The binder covered a patch on the inhibitor of vertebrate lysozyme from Methyloceanibacter superfactus, where largely hydrophobic strands are bordered by loops and by helices bearing charged side chains. The second and third helices of the 65-residue binder lay across this surface.

Target sequence: MLAGETPPEWVTTFGATLDGPPTPTIPVPLDGETYTLGFTCKANDCEANQLYVLFAPQARDAWGMLASPEGISWLGRPNKRIQDAITDALRK

Starting binder: MSAEELADEVVREVADEVRRVGGSSEGRLAVYREVLRRLIDRGPSDEMLSEAYALAIAALRRMAQ

The two are predicted to dock like this:
């Protein structure tokens, strides 16, 4: 669910190509299951435009954390537990 | 404390690394990820994290010129 803002176009384009070879992923243990945290970024400004996507098992749900020059945005309206799962995985 | 103070503190902590990596895009990504990690470790509210990250990135871009 969009939180009242439209994601940047490069994020939308990434979604369209998500079927391609994945970038490295990190296993995220949550509630006795293993979720998967993926990463991608904007081609011409990768360091400043990063997208982290947390996938539930079997990809039944997905949530995003967009880190951009404008700050941090949450995609898919993750609750606090999901948000913490993402940020905890990034702390490593 | 303010988001500016938090951002300034974290940027100062990574400043030597910014200078060492220079123009390397892999190095800059690693520094930006370290900034994000340090901000998260401080346990800020969502709004504080978002604002502090934006301010830190702006500062890092200026330092990398």
């Amino acid at each position: 669910m969009l939180a009242g803002e439209t994601p940047p176009e490069w994020v939308t384009t990434f979604g369209a190509t998500l079927d391609g070879p994945p970038t490295p992923t990190i296993p995220v243990p949550l509630d006795g299951e293993t979720y998967t945290l993926g990463f991608t970024c904007k081609a011409n400004d990768c360091e400043a435009n990063q997208l982290y996507v947390l996938f539930a098992p079997q990809a039944r749900d997905a949530w995003g954390m967009l880190a951009s020059p404008e700050g941090i945005s949450w995609l898919g309206r993750p609750n606090k537990r999901i948000q913490d799962a993402i940020t905890d995985a990034l702390r490593k | 404390m303010s988001a500016e103070e938090l951002a300034d503190e974290v940027v100062r902590e990574v400043a030597d690394e910014v200078r060492r990596v220079g123009g390397s895009s892999e190095g800059r990504l690693a520094v930006y990820r370290e900034v994000l990690r340090r901000l998260i470790d401080r346990g800020p509210s969502d709004e504080m994290l978002s604002e502090a990250y934006a301010l830190a990135i702006a500062a890092l871009r200026r330092m990398a010129q």

All structures and changes in binding described here were predicted, and none was measured. Each trial made one substitution in the baseline, meaning the best design up to that point.

## Trial 1: p.Tyr32Val

Binder Tyr32, in helix 2, packed against target Glu47 and Ala48. Valine here was computed to be favorable and entered the baseline. It kept only the Glu47 contact, but binder Leu29, Leu36 and Asp41 gained contacts with target Cys46, Tyr52 and Arg91, respectively, while binder Leu49 lost its packing on target Ile72. The smaller side chain may have let helix 2 settle closer.

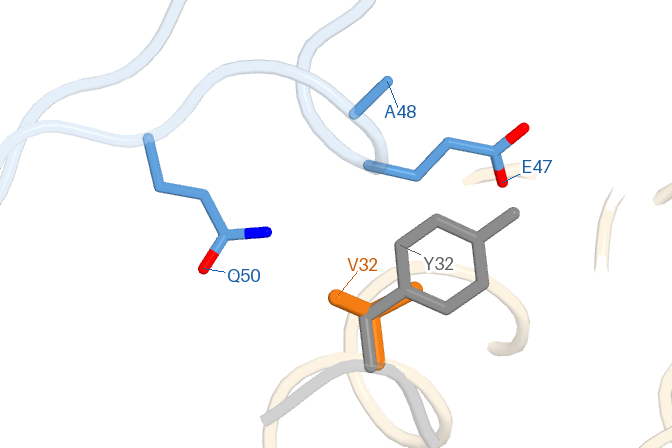
p.Tyr32Val beside target Glu47, Ala48 and Gln50, with the old side chain gray, the new one orange and target residues blue. These views use one predicted model apiece and draw its polar contacts as dashes; only those that persist from model to model count as bonds in the text.

## Trial 2: p.Arg37Glu

Arg37, in binder helix 2, rested against target Arg91. Reversing its charge was computed to be strongly unfavorable, and no reliable bound arrangement emerged. Although glutamate might seem a natural partner for Arg91, arginine's long reach may have mattered more.

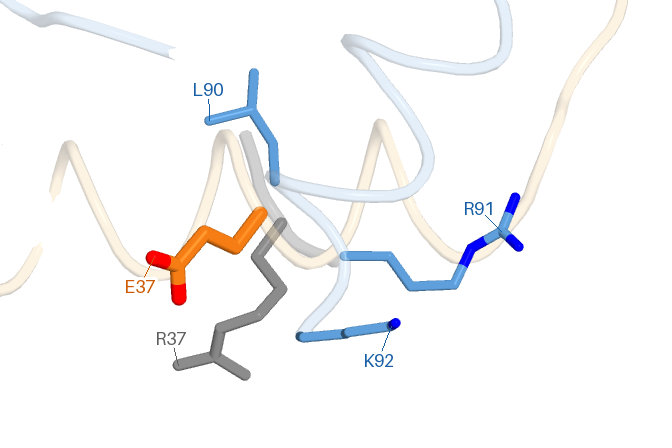
p.Arg37Glu overlaid on the baseline pose, near target Leu90, Arg91 and Lys92.

## Trial 3: p.Leu49Ser

Leu49, in binder helix 3, only grazed target Ile72. The computed effect of serine was highly unfavorable, leaving the binder's placement uncertain. So faint a contact hardly explains this; leucine may have supported the binder's own hydrophobic core.

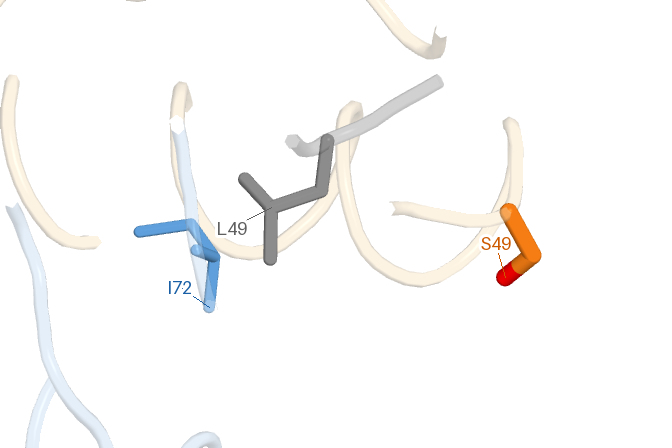
p.Leu49Ser superimposed on the baseline pose, beside target Ile72.

## Trial 4: p.Tyr53Thr

From helix 3, binder Tyr53 hydrogen-bonded to target Gln50 and packed against Ala67, Ser68, Gly71 and Ile72. Threonine was computed to be about neutral and was not kept. Of those partners it retained only Ile72. New contacts from binder Leu29 to target Cys41, and from binder Val32 to target Phe39 and Gln50, perhaps offset this and several other losses.

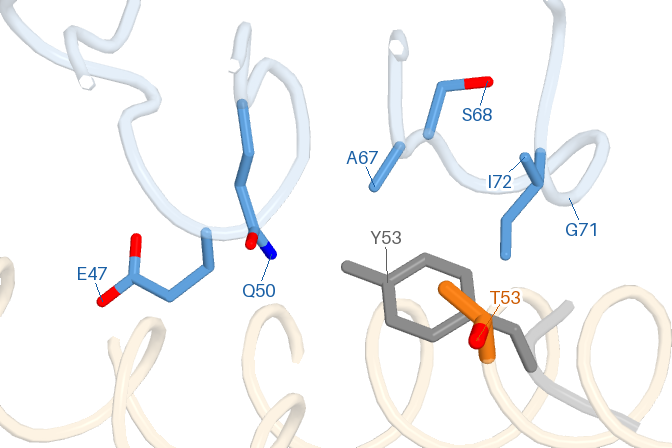
p.Tyr53Thr among target Glu47, Gln50, Ala67, Ser68, Gly71 and Ile72.

## Trial 5: p.Asp46Asn

Binder Asp46, early in helix 3, formed a salt bridge with target Lys80. The change to asparagine was computed to be favorable and was carried forward. Asn46 hydrogen-bonded to target Gln83 instead. Binder Arg61 traded its salt bridge with target Asp45 for packing on Pro69, and binder Tyr53 left target Ser68. A neutral amide, which can both donate and accept hydrogen bonds, plausibly suited this edge better than a charge.

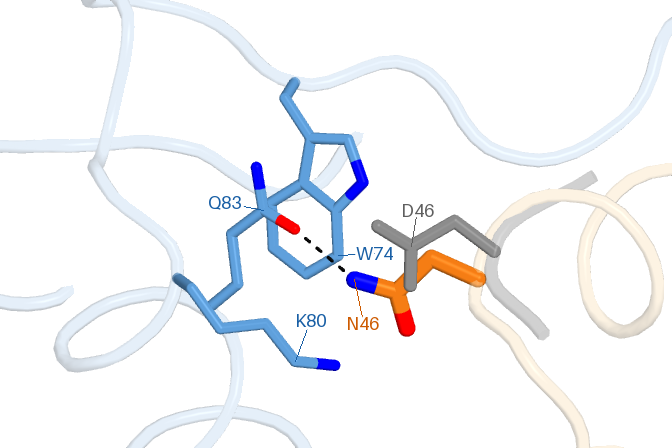
p.Asp46Asn near target Trp74, Lys80 and Gln83.

## Trial 6: p.Gly22Ala

Gly22 sat in a binder loop without any consistent target contact. Alanine made essentially no computed difference, so glycine stayed. Binder Tyr53 regained target Ser68, but Ala22 itself remained clear of the interface, which probably explains the indifference.

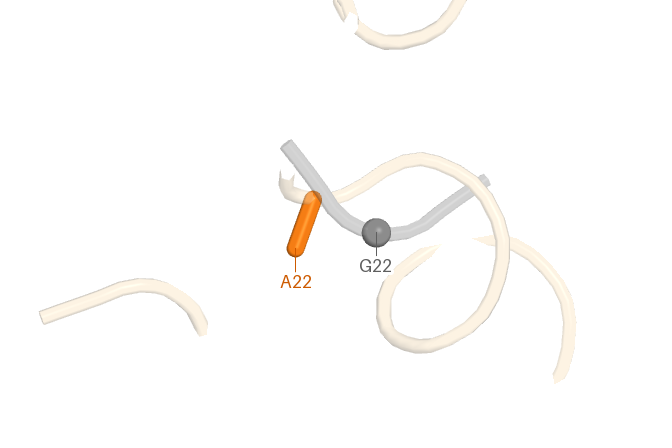
p.Gly22Ala, with no target residue close enough to draw.

## Trial 7: p.Ser50Gln

Binder Ser50, in helix 3, packed against target Ile72 and hydrogen-bonded to its backbone. Glutamine was computed to be very unfavorable, with no dependable pose. A short hydroxyl suits a close approach to a strand's backbone, and the longer amide probably did not fit.

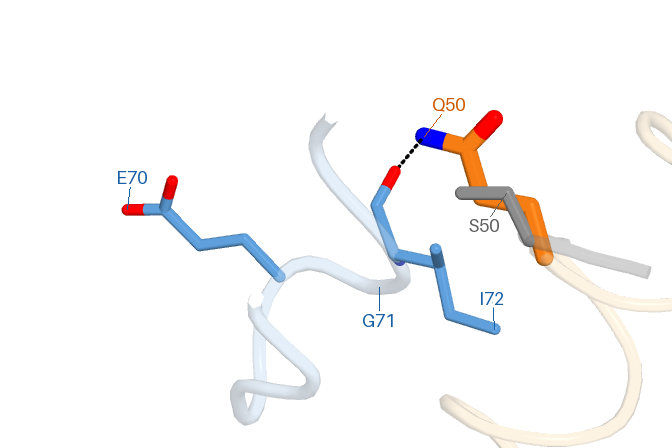
p.Ser50Gln beside target Glu70, Gly71 and Ile72.

## Trial 8: p.Leu49Asn

In this baseline, binder Leu49 brushed target Ile72 and Thr87. For asparagine, the computed outcome was sharply unfavorable, and the complex could not be modelled with confidence. Asparagine is nearer to leucine in size than serine is, so the two results together suggested a need for hydrophobic character.

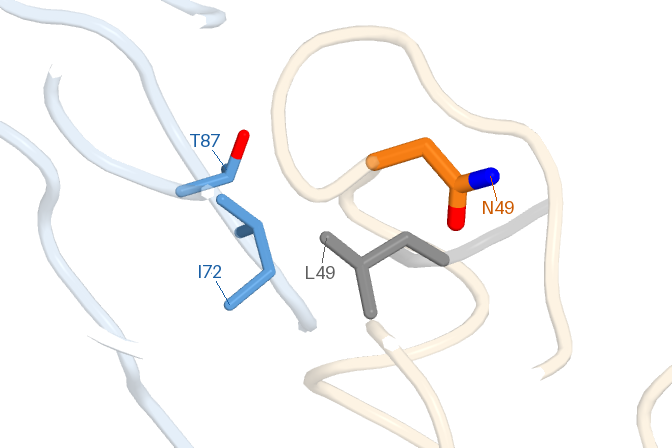
p.Leu49Asn overlaid on the baseline pose, near target Ile72 and Thr87.

## Trial 9: p.Leu36Glu

Leu36, in binder helix 2, lay against target Tyr52. Introducing glutamate was computed to be severely unfavorable and gave no trustworthy pose. It would probably have buried a charge among target Met65, Ala67, Ile72 and Leu90, a costly place to shed water.

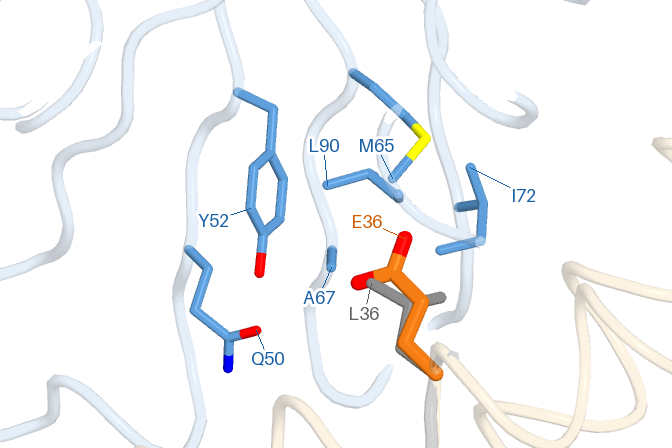
p.Leu36Glu superimposed on the baseline pose, facing target Gln50, Tyr52, Met65, Ala67, Ile72 and Leu90.

## Trial 10: p.Arg37Gln

Binder Arg37 now hydrogen-bonded to the backbone of target Arg91 as well as packing against it. Glutamine was computed to be unfavorable by a wide margin, and the binding mode became uncertain. Since neutral and acidic replacements both fared badly, arginine's length or positive charge seemed important near the target's C-terminus.

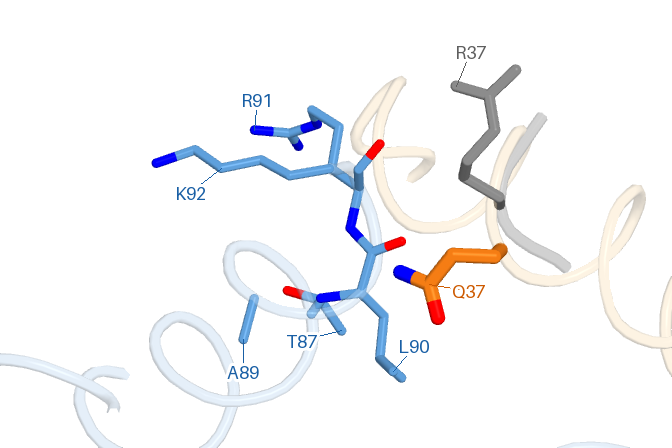
p.Arg37Gln overlaid on the baseline pose, near target Thr87, Ala89, Leu90, Arg91 and Lys92.

## Trial 11: p.Arg33His

Binder Arg33, in helix 2, packed against target Phe39. With histidine, the computed change was strongly unfavorable. Yet His33 kept that contact and added a hydrogen bond to target Tyr52, while binder Arg61 recovered its salt bridge with target Asp45. These contacts did not account for the result.

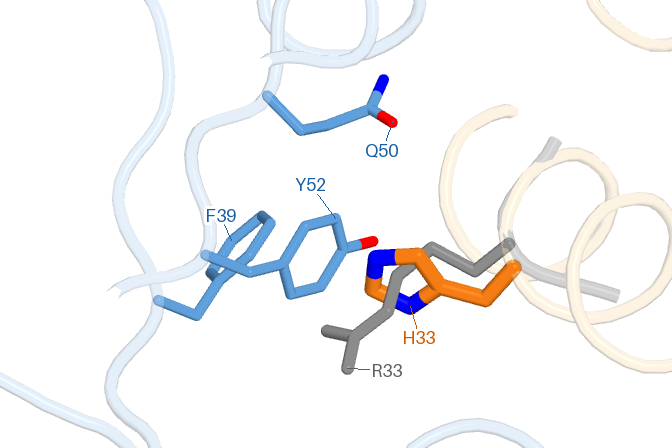
p.Arg33His beside target Phe39, Gln50 and Tyr52.

## Trial 12: p.Leu36Ile

Binder Leu36, resting on target Tyr52, was exchanged for its isomer. This was computed to be highly unfavorable. Ile36 only skimmed target Gln50, Tyr52, Ala67 and Leu90. Binder Ile40 also lost target Leu90, although some contacts formed elsewhere, including a salt bridge from binder Asp41 to target Arg91. Isoleucine branches closer to the backbone, so this site apparently needed leucine's shape as well as its hydrophobicity.

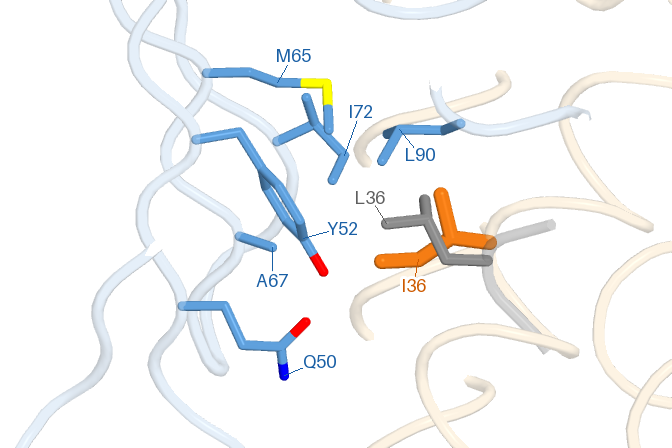
p.Leu36Ile facing target Gln50, Tyr52, Met65, Ala67, Ile72 and Leu90.

## Trial 13: p.Ile57Thr

Ile57, in binder helix 3, made only glancing contact with target Pro69. Threonine was computed to be favorable and joined the baseline. It had no persistent target contact, and binder Arg61 also left Pro69, so the contacts offered no explanation. A smaller, more polar residue may simply have suited a partly exposed position.

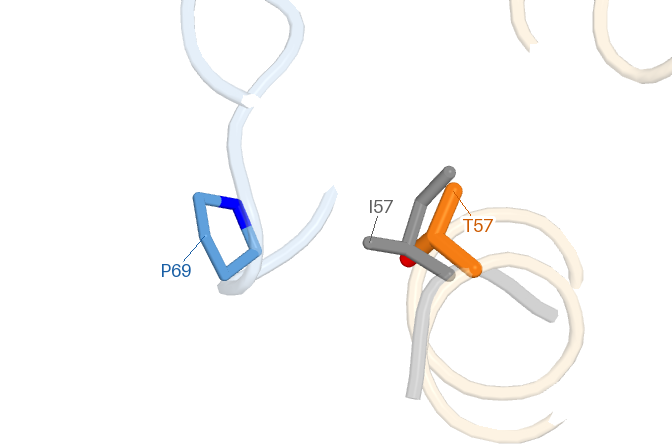
p.Ile57Thr near target Pro69.

## Trial 14: p.Asp41Ser

Binder Asp41, late in helix 2, leaned on target Arg91. The computed effect of serine was roughly neutral, and the baseline stood. Ser41 scarcely reached Arg91, suggesting that neither close packing nor a negative charge was essential here.

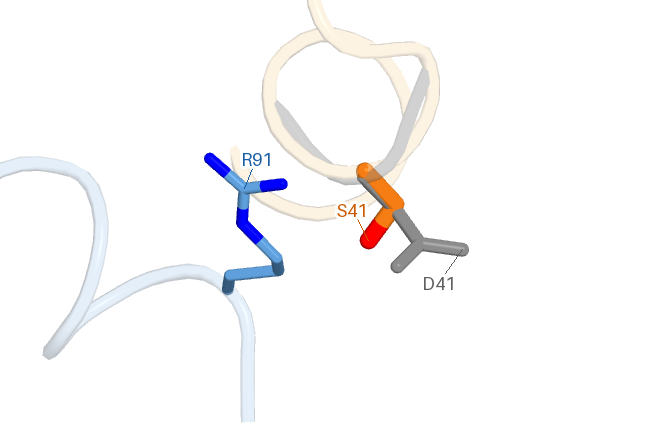
p.Asp41Ser beside target Arg91.

## Trial 15: p.Arg42Tyr

Arg42, also in binder helix 2, had no lasting contact with the target. Tyrosine was computed to be very unfavorable, with no convincing bound pose. Interface contacts could not explain this, though a disturbance of the binder's own fold was possible.

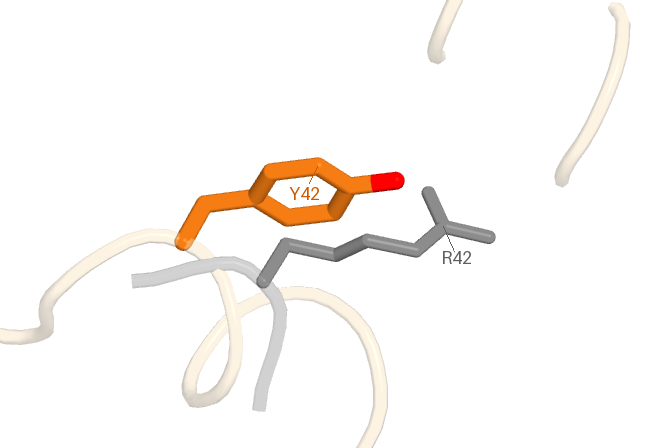
p.Arg42Tyr overlaid on the baseline pose, with no target residue close enough to draw.

## Trial 16: p.Asp41Tyr

Binder Asp41 still packed against target Arg91. Placing tyrosine there was computed to be severely unfavorable, and the binder had no reliable placement. Because serine had been tolerated, the likelier cause was the bulky ring crowding the target's C-terminal helix.

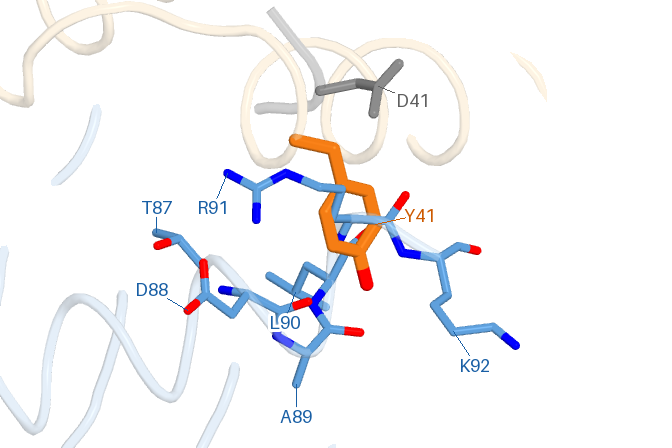
p.Asp41Tyr superimposed on the baseline pose, near target Thr87, Asp88, Ala89, Leu90, Arg91 and Lys92.

## The resulting design

The best design combined p.Tyr32Val, p.Asp46Asn and p.Ile57Thr. It was computed to be far more favorable than the starting binder, and its interface was predicted with confidence.

Final binder: MSAEELADEVVREVADEVRRVGGSSEGRLAVVREVLRRLIDRGPSNEMLSEAYALATAALRRMAQ

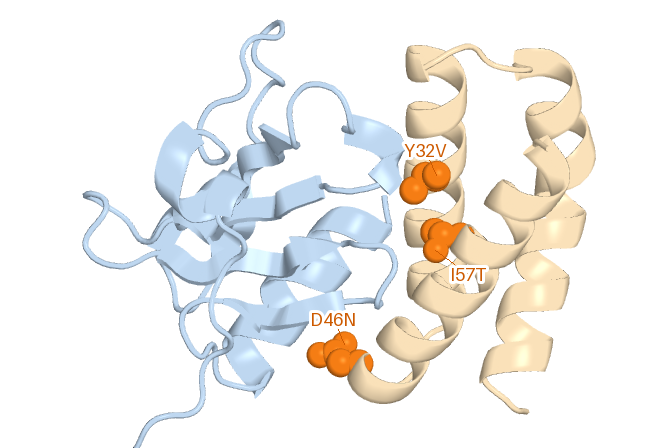
The final complex, with the target pale blue, the binder pale orange and the substituted side chains as orange spheres.

## What this target wants

On binder helix 2, the predictions favored leucine at 36 against target Tyr52, arginine at 33 over target Phe39 and Tyr52, and arginine at 37 along target Arg91 and Lys92. Valine was preferred to tyrosine at 32. Binder Arg28 paired with target Glu47, Leu29 packed on target Cys46 and Gln50, and Ile40 covered target Thr87, Leu90 and Arg91, although none of these three positions was varied.

On helix 3, the predictions favored a neutral amide at 46 for target Gln83, hydrophobic leucine at 49, a small hydroxyl at 50 for the backbone of target Ile72, and threonine over isoleucine at 57. Binder Tyr53 made broad contact but could give way to threonine with little predicted change.

The predictions argued against charge or early branching at binder position 36, shorter replacements for the arginines at 33 and 37, polar residues at 49, a longer side chain at 50, and tyrosine at 41 or 42. Positions 42 and 49 were sensitive despite little or no target contact, so a residue's importance could not be judged from its contacts alone.